Fifteen Steps Through a Nanobody Interface: What the Side Chains Did

The target was the putative pre-16S rRNA nuclease from a Gammaproteobacteria bacterium.

Target sequence: MSAPAPRTVLAFDYGLRRIGVAVGNTLTGTAEPLLTLAAQDGEPDWPALSRCISQWQPAVVVVGVPYNEGGKSDRLALAAQGFAARLGERYSFEVHLVDERLSSRAAESDLRERRQSGAKTRRVRRGEVDREAARLLLLQWLRAAPAGRPG

Starting design, a nanobody, with residues numbered straight along the chain: QVQLVESGGGSVQPGESLRLSCQASGRISSMYTLAWYRQAPGKQRELVARIESGGSTTYGDSAWGRFTISRDNTRNTVYLQMTSLNVEDTAVYYCNGYRIFPGVFPYLKFYWGRGTQVTVSS

The predicted pose of the binder on its target:
């Protein structure tokens, strides 16, 4: 069996006002925060998003979905799924979903700690928080992806 | 596993109506979004109409006020009722949808029909 080819992955922490973006690679299994995109009531800045996608040429895209208790979709979760669908309609890459409930406890704990220190330095950390959430989603996908890792 | 097949295209005169159908080989109730796209010669493919699993609809600018999308889950069919057709509506119309496949990380799989030609000419 040959080793899988390295693939660039973008991850999106979708929100109605902001979308955090992270980039990673399946060969190294690493993820880095990249940038934060603007959104207006869930509608992303498509020109900026398109430039990001053109620059990185991802083979796979990961979108976090904030399902509510019981795994049901509310307005935000449906909007995130819709965003994922719009990406797959426009581009040829694979589109995967990550249930934010599975990673949300770790992200919430990290964000809670960052908010406590960030309440004192809020401006410095706001963009970092968005991108960090996207990085955590991407790491969850990279570590658990079925690409030959023992389950 | 899901195949989408469009029908109902043809040649009509300006002002006339057509109803396009898209038949799915699998259950469309398992599909989250179904849509019609079109592509005229020399132009980029554009959204005509989209219908969500919950029934809400979205229309492209060119379809505003003239076209209606609907779905019939029991017949596994999505429809596009087109009225007040004009020459700018001449295009190949494509049916599209996606499903979410389950797993540790669900993924989206998109399905496209082969298209049906609509020609509006006097």
């Amino acid at each position: 069996m040959s080793a899988p080819a390295p693939r660039t992955v973008l991850a999106f922490d979708y929100g109605l006002r902001r979308i955090g973006v992270a980039v990673g690679n399946t060969l190294t299994g690493t993820a880095e925060p990249l940038l934060t995109l603007a959104a207006q009531d869930g509608e992303p800045d498509w020109p900026a998003l398109s430039r990001c996608i053109s620059q990185w040429q991802p083979a796979v895209v990961v979108v976090g979905v904030p399902y509510n208790e019981g795994g049901k979709s509310d307005r935000l979760a449906l909007a995130a799924q819709g965003f994922a669908a719009r990406l797959g309609e426009r581009y040829s890459f694979e589109v995967h979903l990550v249930d934010e409930r599975l990673s949300s406890r770790a992200a919430e704990s990290d964000l809670r700690e960052r908010r406590q220190s960030g309440a004192k330095t809020r401006r410095v950390r706001r963009g970092e928080v968005d991108r960090e959430a996207a990085r955590l989603l991407l790491l969850q996908w990279l570590r658990a992806a079925p690409a030959g890792r023992p389950g | 596993q899901v195949q989408l097949v469009e029908s109902g295209g043809g040649s009509v005169q300006p002002g006339e109506s057509l109803r396009l159908s898209c038949q799915a080989s699998g259950r469309i109730s398992s599909m989250y979004t179904l849509a019609w796209y079109r592509q005229a010669p020399g132009k980029q493919r554009e959204l005509v109409a989209r219908i969500e699993s919950g029934g809400s609809t979205t229309y492209g600018d060119s379809a505003w006020g003239r076209f209606t999308i609907s779905r019939d889950n029991t017949r596994n069919t999505v429809y596009l009722q087109m009225t007040s057709l004009n020459v700018e509506d001449t295009a190949v119309y494509y049916c599209n949808g996606y499903r979410i496949f389950p797993g540790v990380f669900p993924y989206l799989k998109f399905y496209w029909g082969r298209g049906t030609q609509v020609t509006v000419s006097s």

Everything that follows, the structures as much as the binding results, came out of computation and not from an experiment.

1. The first design carried two mutations, Thr33→Ser in the binder's first loop (CDR1) and Phe105→His in its long third loop (CDR3). Regarding the target, this variant was predicted to be a better binder than the starting design, so it became the working design. Thr33 had only grazed the target's Arg86, and Ser33 made no steady contact at all. Phe105 had packed against the target's Val98, Gln140, Trp141 and Ala144; His105 kept all of these but Gln140. A smaller, more polar ring may suit this patch, though the two mutations arrived together and can't be credited separately.

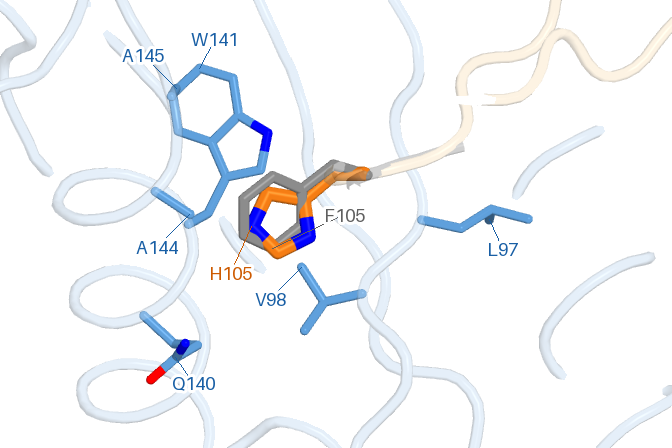
Phe105→His in the binder, with the old side chain in gray, the new one in orange and target residues, including Val98, Gln140, Trp141 and Ala144, in blue. In every panel, a dashed line is a polar contact in that particular model; only those that persist from model to model count as bonds in the text.

2. Next came Tyr32→Trp in CDR1 with Phe110→Leu near the end of CDR3. For this variant, binding to the target probably deteriorated, and the predicted drop was large, so the working design stayed. Tyr32 had made only a light contact with the target's Gln81, while Phe110 had lain against the target's Ala85 and Gly88. The model could not place the new side chains reliably, so their contacts can't be read. Leucine is smaller than phenylalanine and has no aromatic ring, which may have left that surface less well covered.

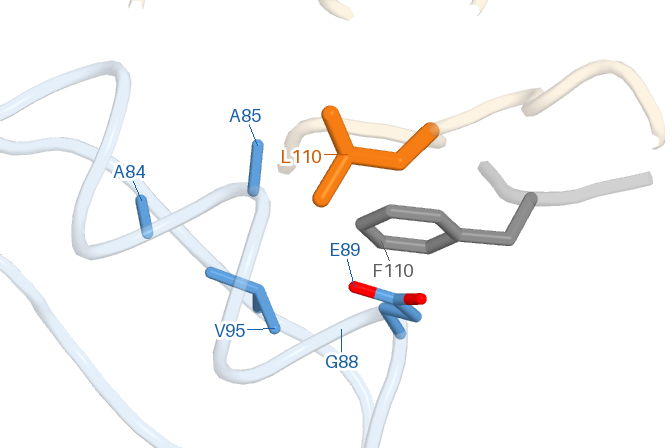
Phe110→Leu in the binder, near the target's Ala84, Ala85, Gly88, Glu89 and Val95.

3. This design paired Leu108→Phe with Phe110→Leu, both in CDR3. The binding assessed here was predicted to be far weaker than that of the working design, which was kept. Leu108 had packed on the target's Ala84, Ala85, Val95 and Leu97, and its backbone had hydrogen-bonded to the backbone of Val95. Phe110 had covered Ala85 and Gly88. No dependable arrangement emerged for either replacement. A plausible reading is that the bulkier phenylalanine fitted poorly where leucine had been, but the change at 110 could equally have done the damage.

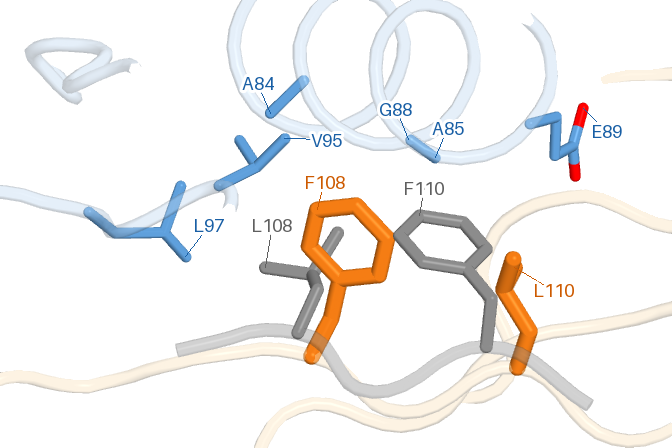
Leu108→Phe and Phe110→Leu in the binder, near the target's Ala84, Ala85, Gly88, Glu89, Val95 and Leu97.

4. Then His105→Tyr was combined with Tyr107→Phe, again in CDR3. For this variant, the interface with the target was predicted to bind worse, and the working design stood. On paper, the contacts looked richer: Tyr105 still packed on the target's Val98, Trp141 and Ala144, regained Gln140, and added a side-chain hydrogen bond to that residue's backbone. Phe107 packed on the target's His96 just as Tyr107 had, though without a hydroxyl group. The contacts don't explain the loss; they do show that an extra hydrogen bond is no guarantee of a better prediction.

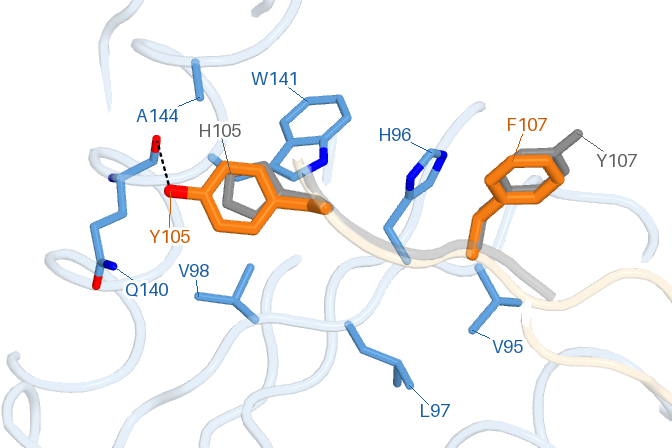
His105→Tyr and Tyr107→Phe in the binder, near the target's His96, Val98, Gln140, Trp141 and Ala144.

5. The following design held Ser30→Ile in CDR1 and Tyr98→Phe at the start of CDR3. Regarding the target, it was predicted to be a much worse binder than the working design, which went forward unchanged. Ser30 had made no steady contact with the target, and Tyr98 had packed on the target's Ala85. Phenylalanine keeps the ring and drops only the hydroxyl, so on size alone this looks like a gentle swap. With no reliable model of the new interface, we can't tell whether that missing hydroxyl or the greasy isoleucine at position 30 mattered more.

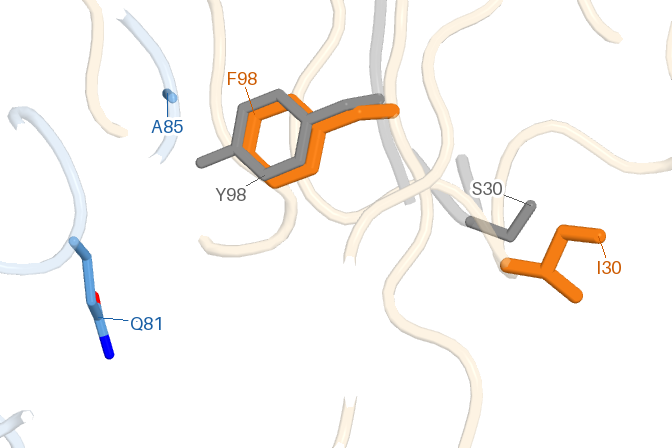
Tyr98→Phe and Ser30→Ile in the binder, near the target's Gln81 and Ala85.

6. Here Tyr32→Asn in CDR1 was joined by Tyr98→Gly in CDR3. For this variant, binding to the target probably deteriorated, again by a wide predicted margin, and the working design remained. Tyr32 had no more than brushed the target's Gln81; Tyr98 had rested on Ala85. The new interface could not be modelled with any assurance. Still, glycine has no side chain to take over the tyrosine's packing on Ala85, and that may have contributed, with the asparagine's share unknown.

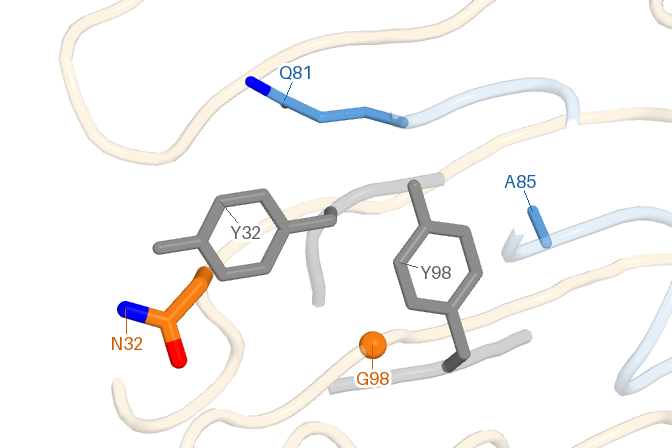
Tyr98→Gly and Tyr32→Asn in the binder, near the target's Gln81 and Ala85.

7. Two CDR3 mutations followed, Leu108→Ile and Phe110→Asn. The binding assessed was predicted to be far weaker than the working design's, so nothing was carried forward. This time the contacts could be read. Ile108 reproduced every contact of Leu108: the packing on the target's Ala84, Ala85, Val95 and Leu97, and the backbone hydrogen bond with Val95. Asn110 gave up the packing on Ala85 and Gly88, and instead hydrogen-bonded to the backbone of Ala85 and packed on Glu89. Elsewhere, the binder's His105 lost its packing on Val98. The likelier culprit is the small, polar asparagine replacing an aromatic ring, though the pair was never split.

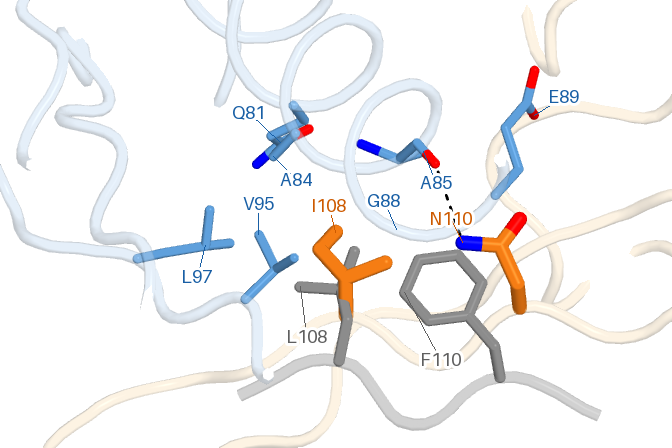
Leu108→Ile and Phe110→Asn in the binder, near the target's Ala84, Ala85, Gly88, Glu89, Val95 and Leu97.

8. Arg50→Gln, in the second loop (CDR2), came with Pro106→Met in CDR3. For this variant, the interface with the target was predicted to bind much worse, and the working design was retained. Arg50 had formed a salt bridge with the target's Glu89, while also packing on Arg86 despite their like charges. Pro106 had packed on Leu97 and shared a backbone-to-backbone hydrogen bond with it. The replacements had no trustworthy modelled position. Glutamine carries no charge, so it cannot form the salt bridge, which may be part of the story; the change at 106 may be another.

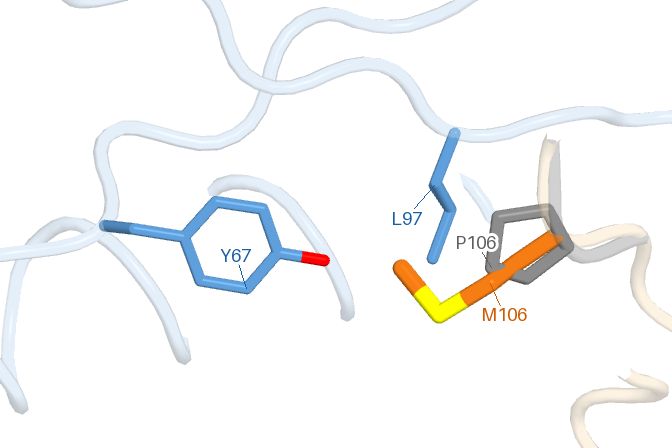
Pro106→Met in the binder, near the target's Tyr67 and Leu97.

9. The next pair was Ser33→Arg in CDR1 and His105→Phe in CDR3, the latter restoring the starting residue. Regarding the target, this variant was predicted to be a far worse binder than the working design, which therefore stayed. Ser33 had made no steady contact, and His105 had packed on the target's Val98, Trp141 and Ala144. The new contacts could not be resolved. Since the original Thr33 had lightly touched the target's Arg86, a second positive charge at this position may have been repelled, but the return of phenylalanine was tested only alongside it.

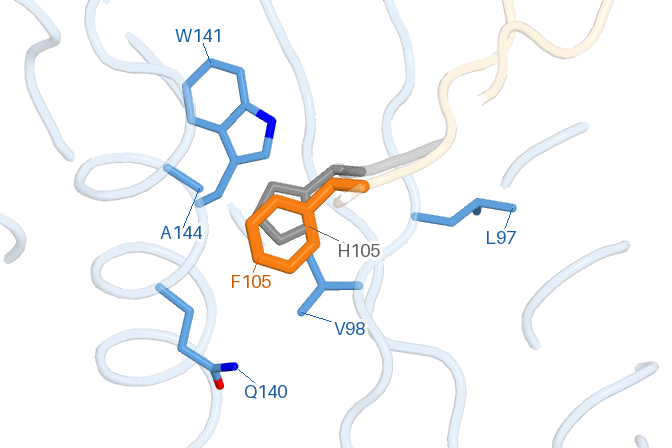
His105→Phe in the binder, near the target's Leu97, Val98, Gln140, Trp141 and Ala144.

10. Tyr32→Met in CDR1 was then combined with Leu108→Asn in CDR3. For this variant, binding to the target probably deteriorated, with a large predicted loss, and the working design held. Tyr32 had only a faint contact with the target's Gln81. Leu108 had sat on Ala84, Ala85, Val95 and Leu97, with its backbone bonded to that of Val95. How the variant would sit was too uncertain to describe. Polar asparagine is probably a poor match for that greasy patch, though methionine at 32 was not ruled out as a cause.

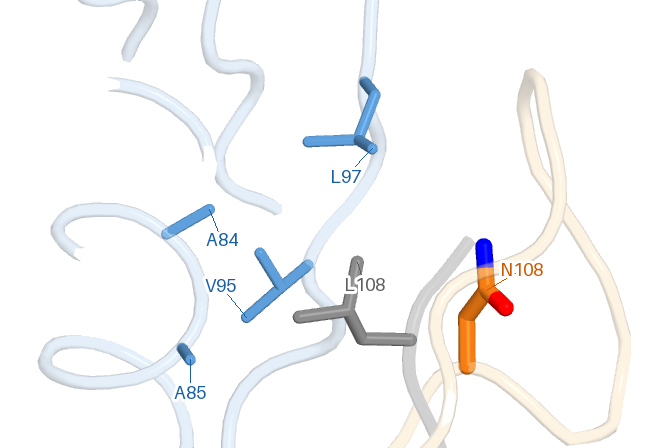
Leu108→Asn in the binder, with the variant laid onto the earlier design's pose, near the target's Ala84, Ala85, Val95 and Leu97.

11. This design brought Tyr32→Lys in CDR1 and Tyr107→Gln in CDR3. The binding assessed was predicted to be stronger than that of the working design, and this variant took its place. The direct contacts hardly changed: Lys32 touched the target's Gln81 as lightly as Tyr32 had, and Gln107 still packed on His96. Those contacts alone don't account for the gain. Perhaps a polar, non-aromatic side chain suits the spot beside His96, but the lysine may deserve some or all of the credit.

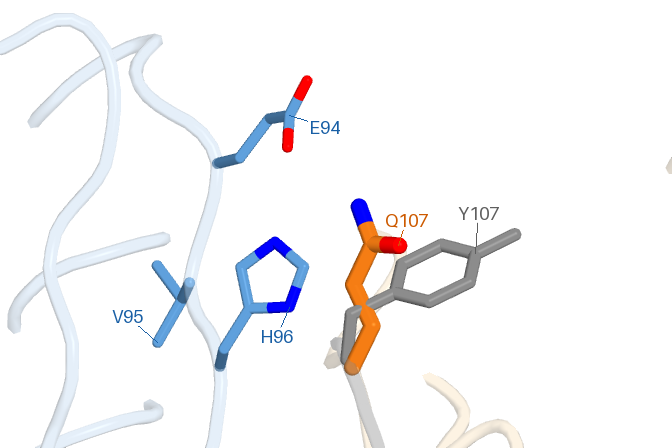
Tyr107→Gln in the binder, near the target's Glu94, Val95 and His96.

12. On that new background came Ile100→Val and Pro106→Leu, both in CDR3. For this variant, the interface with the target was predicted to bind much worse, so the working design stayed. Both original residues had packed on the target's Leu97, and Pro106 had also held its backbone hydrogen bond there. The model settled on no believable placement for the newcomers. Valine is slightly smaller than isoleucine and may have filled the space against Leu97 less fully, but the proline's removal is just as open to blame.

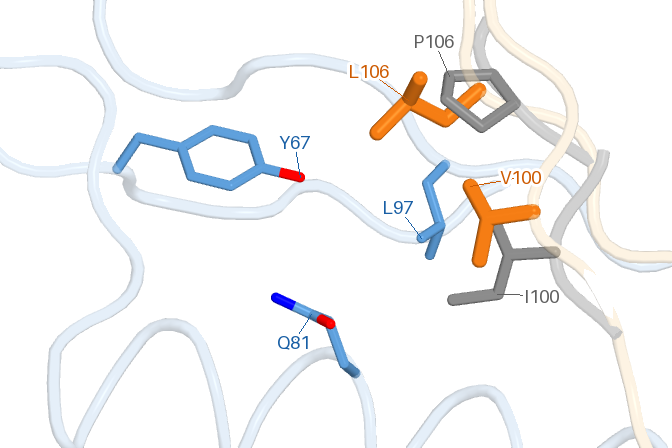
Pro106→Leu and Ile100→Val in the binder, near the target's Tyr67, Gln81 and Leu97.

13. Arg50→Thr in CDR2 was paired with Phe110→Gly in CDR3. Regarding the target, this variant was predicted to be a far worse binder than the working design, which was kept. Arg50 had held its salt bridge with the target's Glu89, close to the like-charged Arg86. Phe110 now packed on Ala85, Gly88, Glu89 and Val95, a broader footprint than before. No new contacts could be assigned with confidence. The mutations removed a charge and an aromatic ring at once, and either loss could plausibly have hurt.

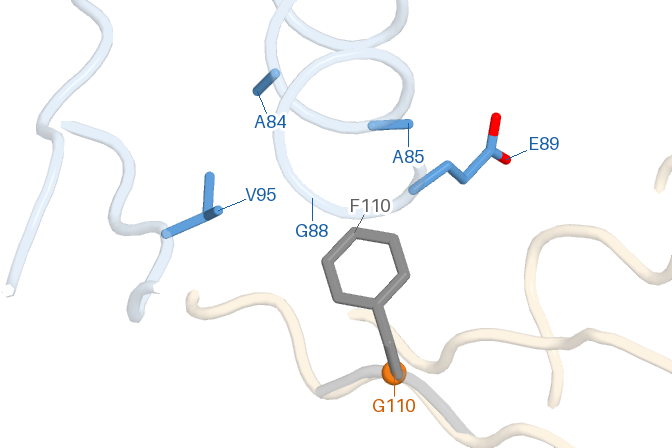
Phe110→Gly in the binder, with the variant laid onto the earlier design's pose, near the target's Ala84, Ala85, Gly88, Glu89 and Val95.

14. Next were Glu52→Thr in CDR2 and Gln107→Tyr in CDR3, the second bringing back the starting residue. For this variant, binding to the target probably deteriorated, and the working design remained. Neither Glu52 nor Thr52 made steady contact with the target, and Tyr107 packed on His96 as Gln107 had. Around them, the binder's Tyr37 gained packing on Glu89, while Pro106 lost its packing on Leu97. That lost packing may have contributed to the predicted decline.

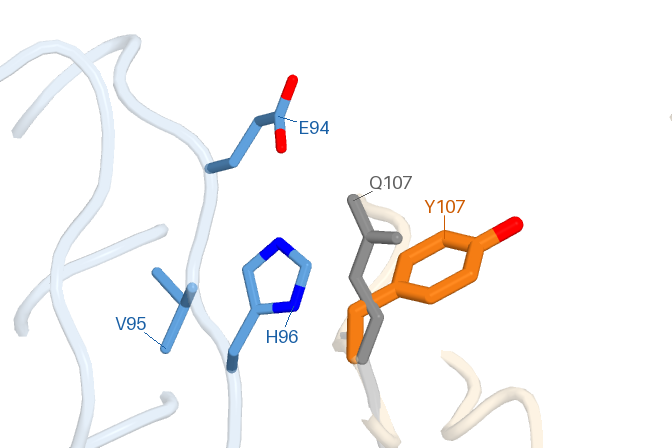
Gln107→Tyr in the binder, near the target's Glu94, Val95 and His96.

15. Tyr98→Arg and Leu108→Ile, both in CDR3, made up this design. The binding assessed was predicted to be far weaker than that of the working design, which stood. Tyr98 had packed on the target's Ala85, and Leu108 had kept its packing on Ala84, Ala85, Val95 and Leu97 along with the backbone bond to Val95. The altered interface could not be modelled dependably. Arginine swaps an aromatic ring for a positive charge, perhaps an unwelcome one so near the target's Arg86.

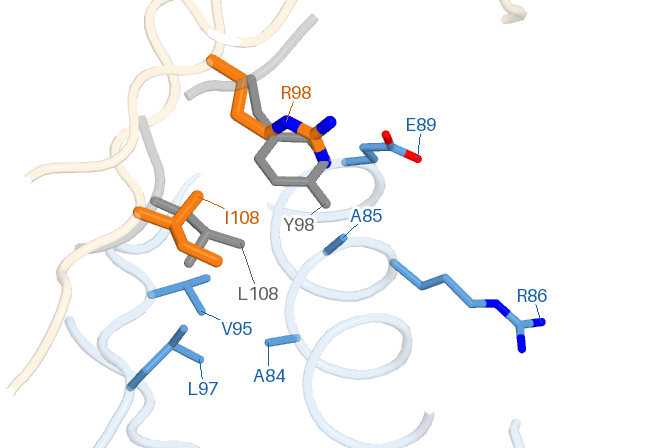
Leu108→Ile and Tyr98→Arg in the binder, near the target's Ala84, Ala85, Arg86, Glu89, Val95 and Leu97.

The best design overall was therefore the one from the eleventh paragraph, carrying Tyr32→Lys, Thr33→Ser, Phe105→His and Tyr107→Gln. It was predicted to bind far better than the starting design.

Final design: QVQLVESGGGSVQPGESLRLSCQASGRISSMKSLAWYRQAPGKQRELVARIESGGSTTYGDSAWGRFTISRDNTRNTVYLQMTSLNVEDTAVYYCNGYRIFPGVHPQLKFYWGRGTQVTVSS

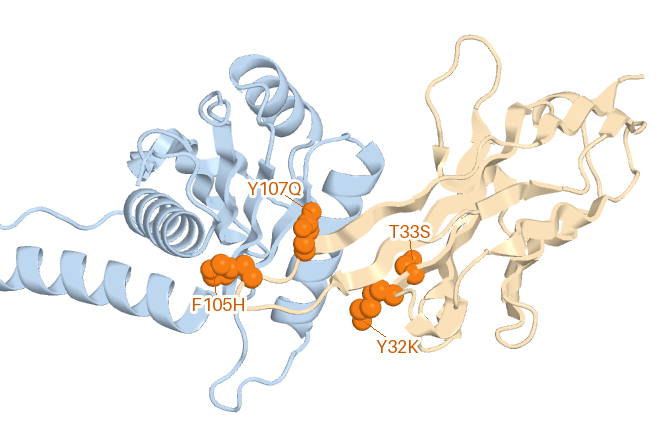
The whole final complex, with the target in pale blue, the binder in pale orange and the side chains that differ from the start as orange spheres.

So what does this target seem to want? The predictions favor a greasy CDR3 core. Leu108 covers the target's Ala84, Ala85, Val95 and Leu97, with Ile100 and Pro106 against Leu97; every design that changed one of these was predicted to be far worse, though always with a second mutation present. Isoleucine at 108 could keep the contacts, so its own cost is unclear. Aromatic side chains are favored at 98, over Ala85, and at 110, over Ala85 and Gly88. Leucine, asparagine and glycine at 110 all appeared in much weaker predicted binders, as did phenylalanine, glycine and arginine at 98.

At position 50, the predictions favor a positive charge facing Glu89; both uncharged replacements came with large predicted losses. Positions 105 and 107 look better with polar side chains, histidine beside Val98 and Trp141, and glutamine beside His96, than with the larger aromatics tried there. At the edge, lysine at 32 and serine at 33 were compatible with improvement, but neither was isolated. What the predictions advise against is trimming or polarizing the greasy core, giving up the charge at 50, or adding positive charge near Arg86 without good reason. Because every design changed two residues together, these remain leanings to test one mutation at a time.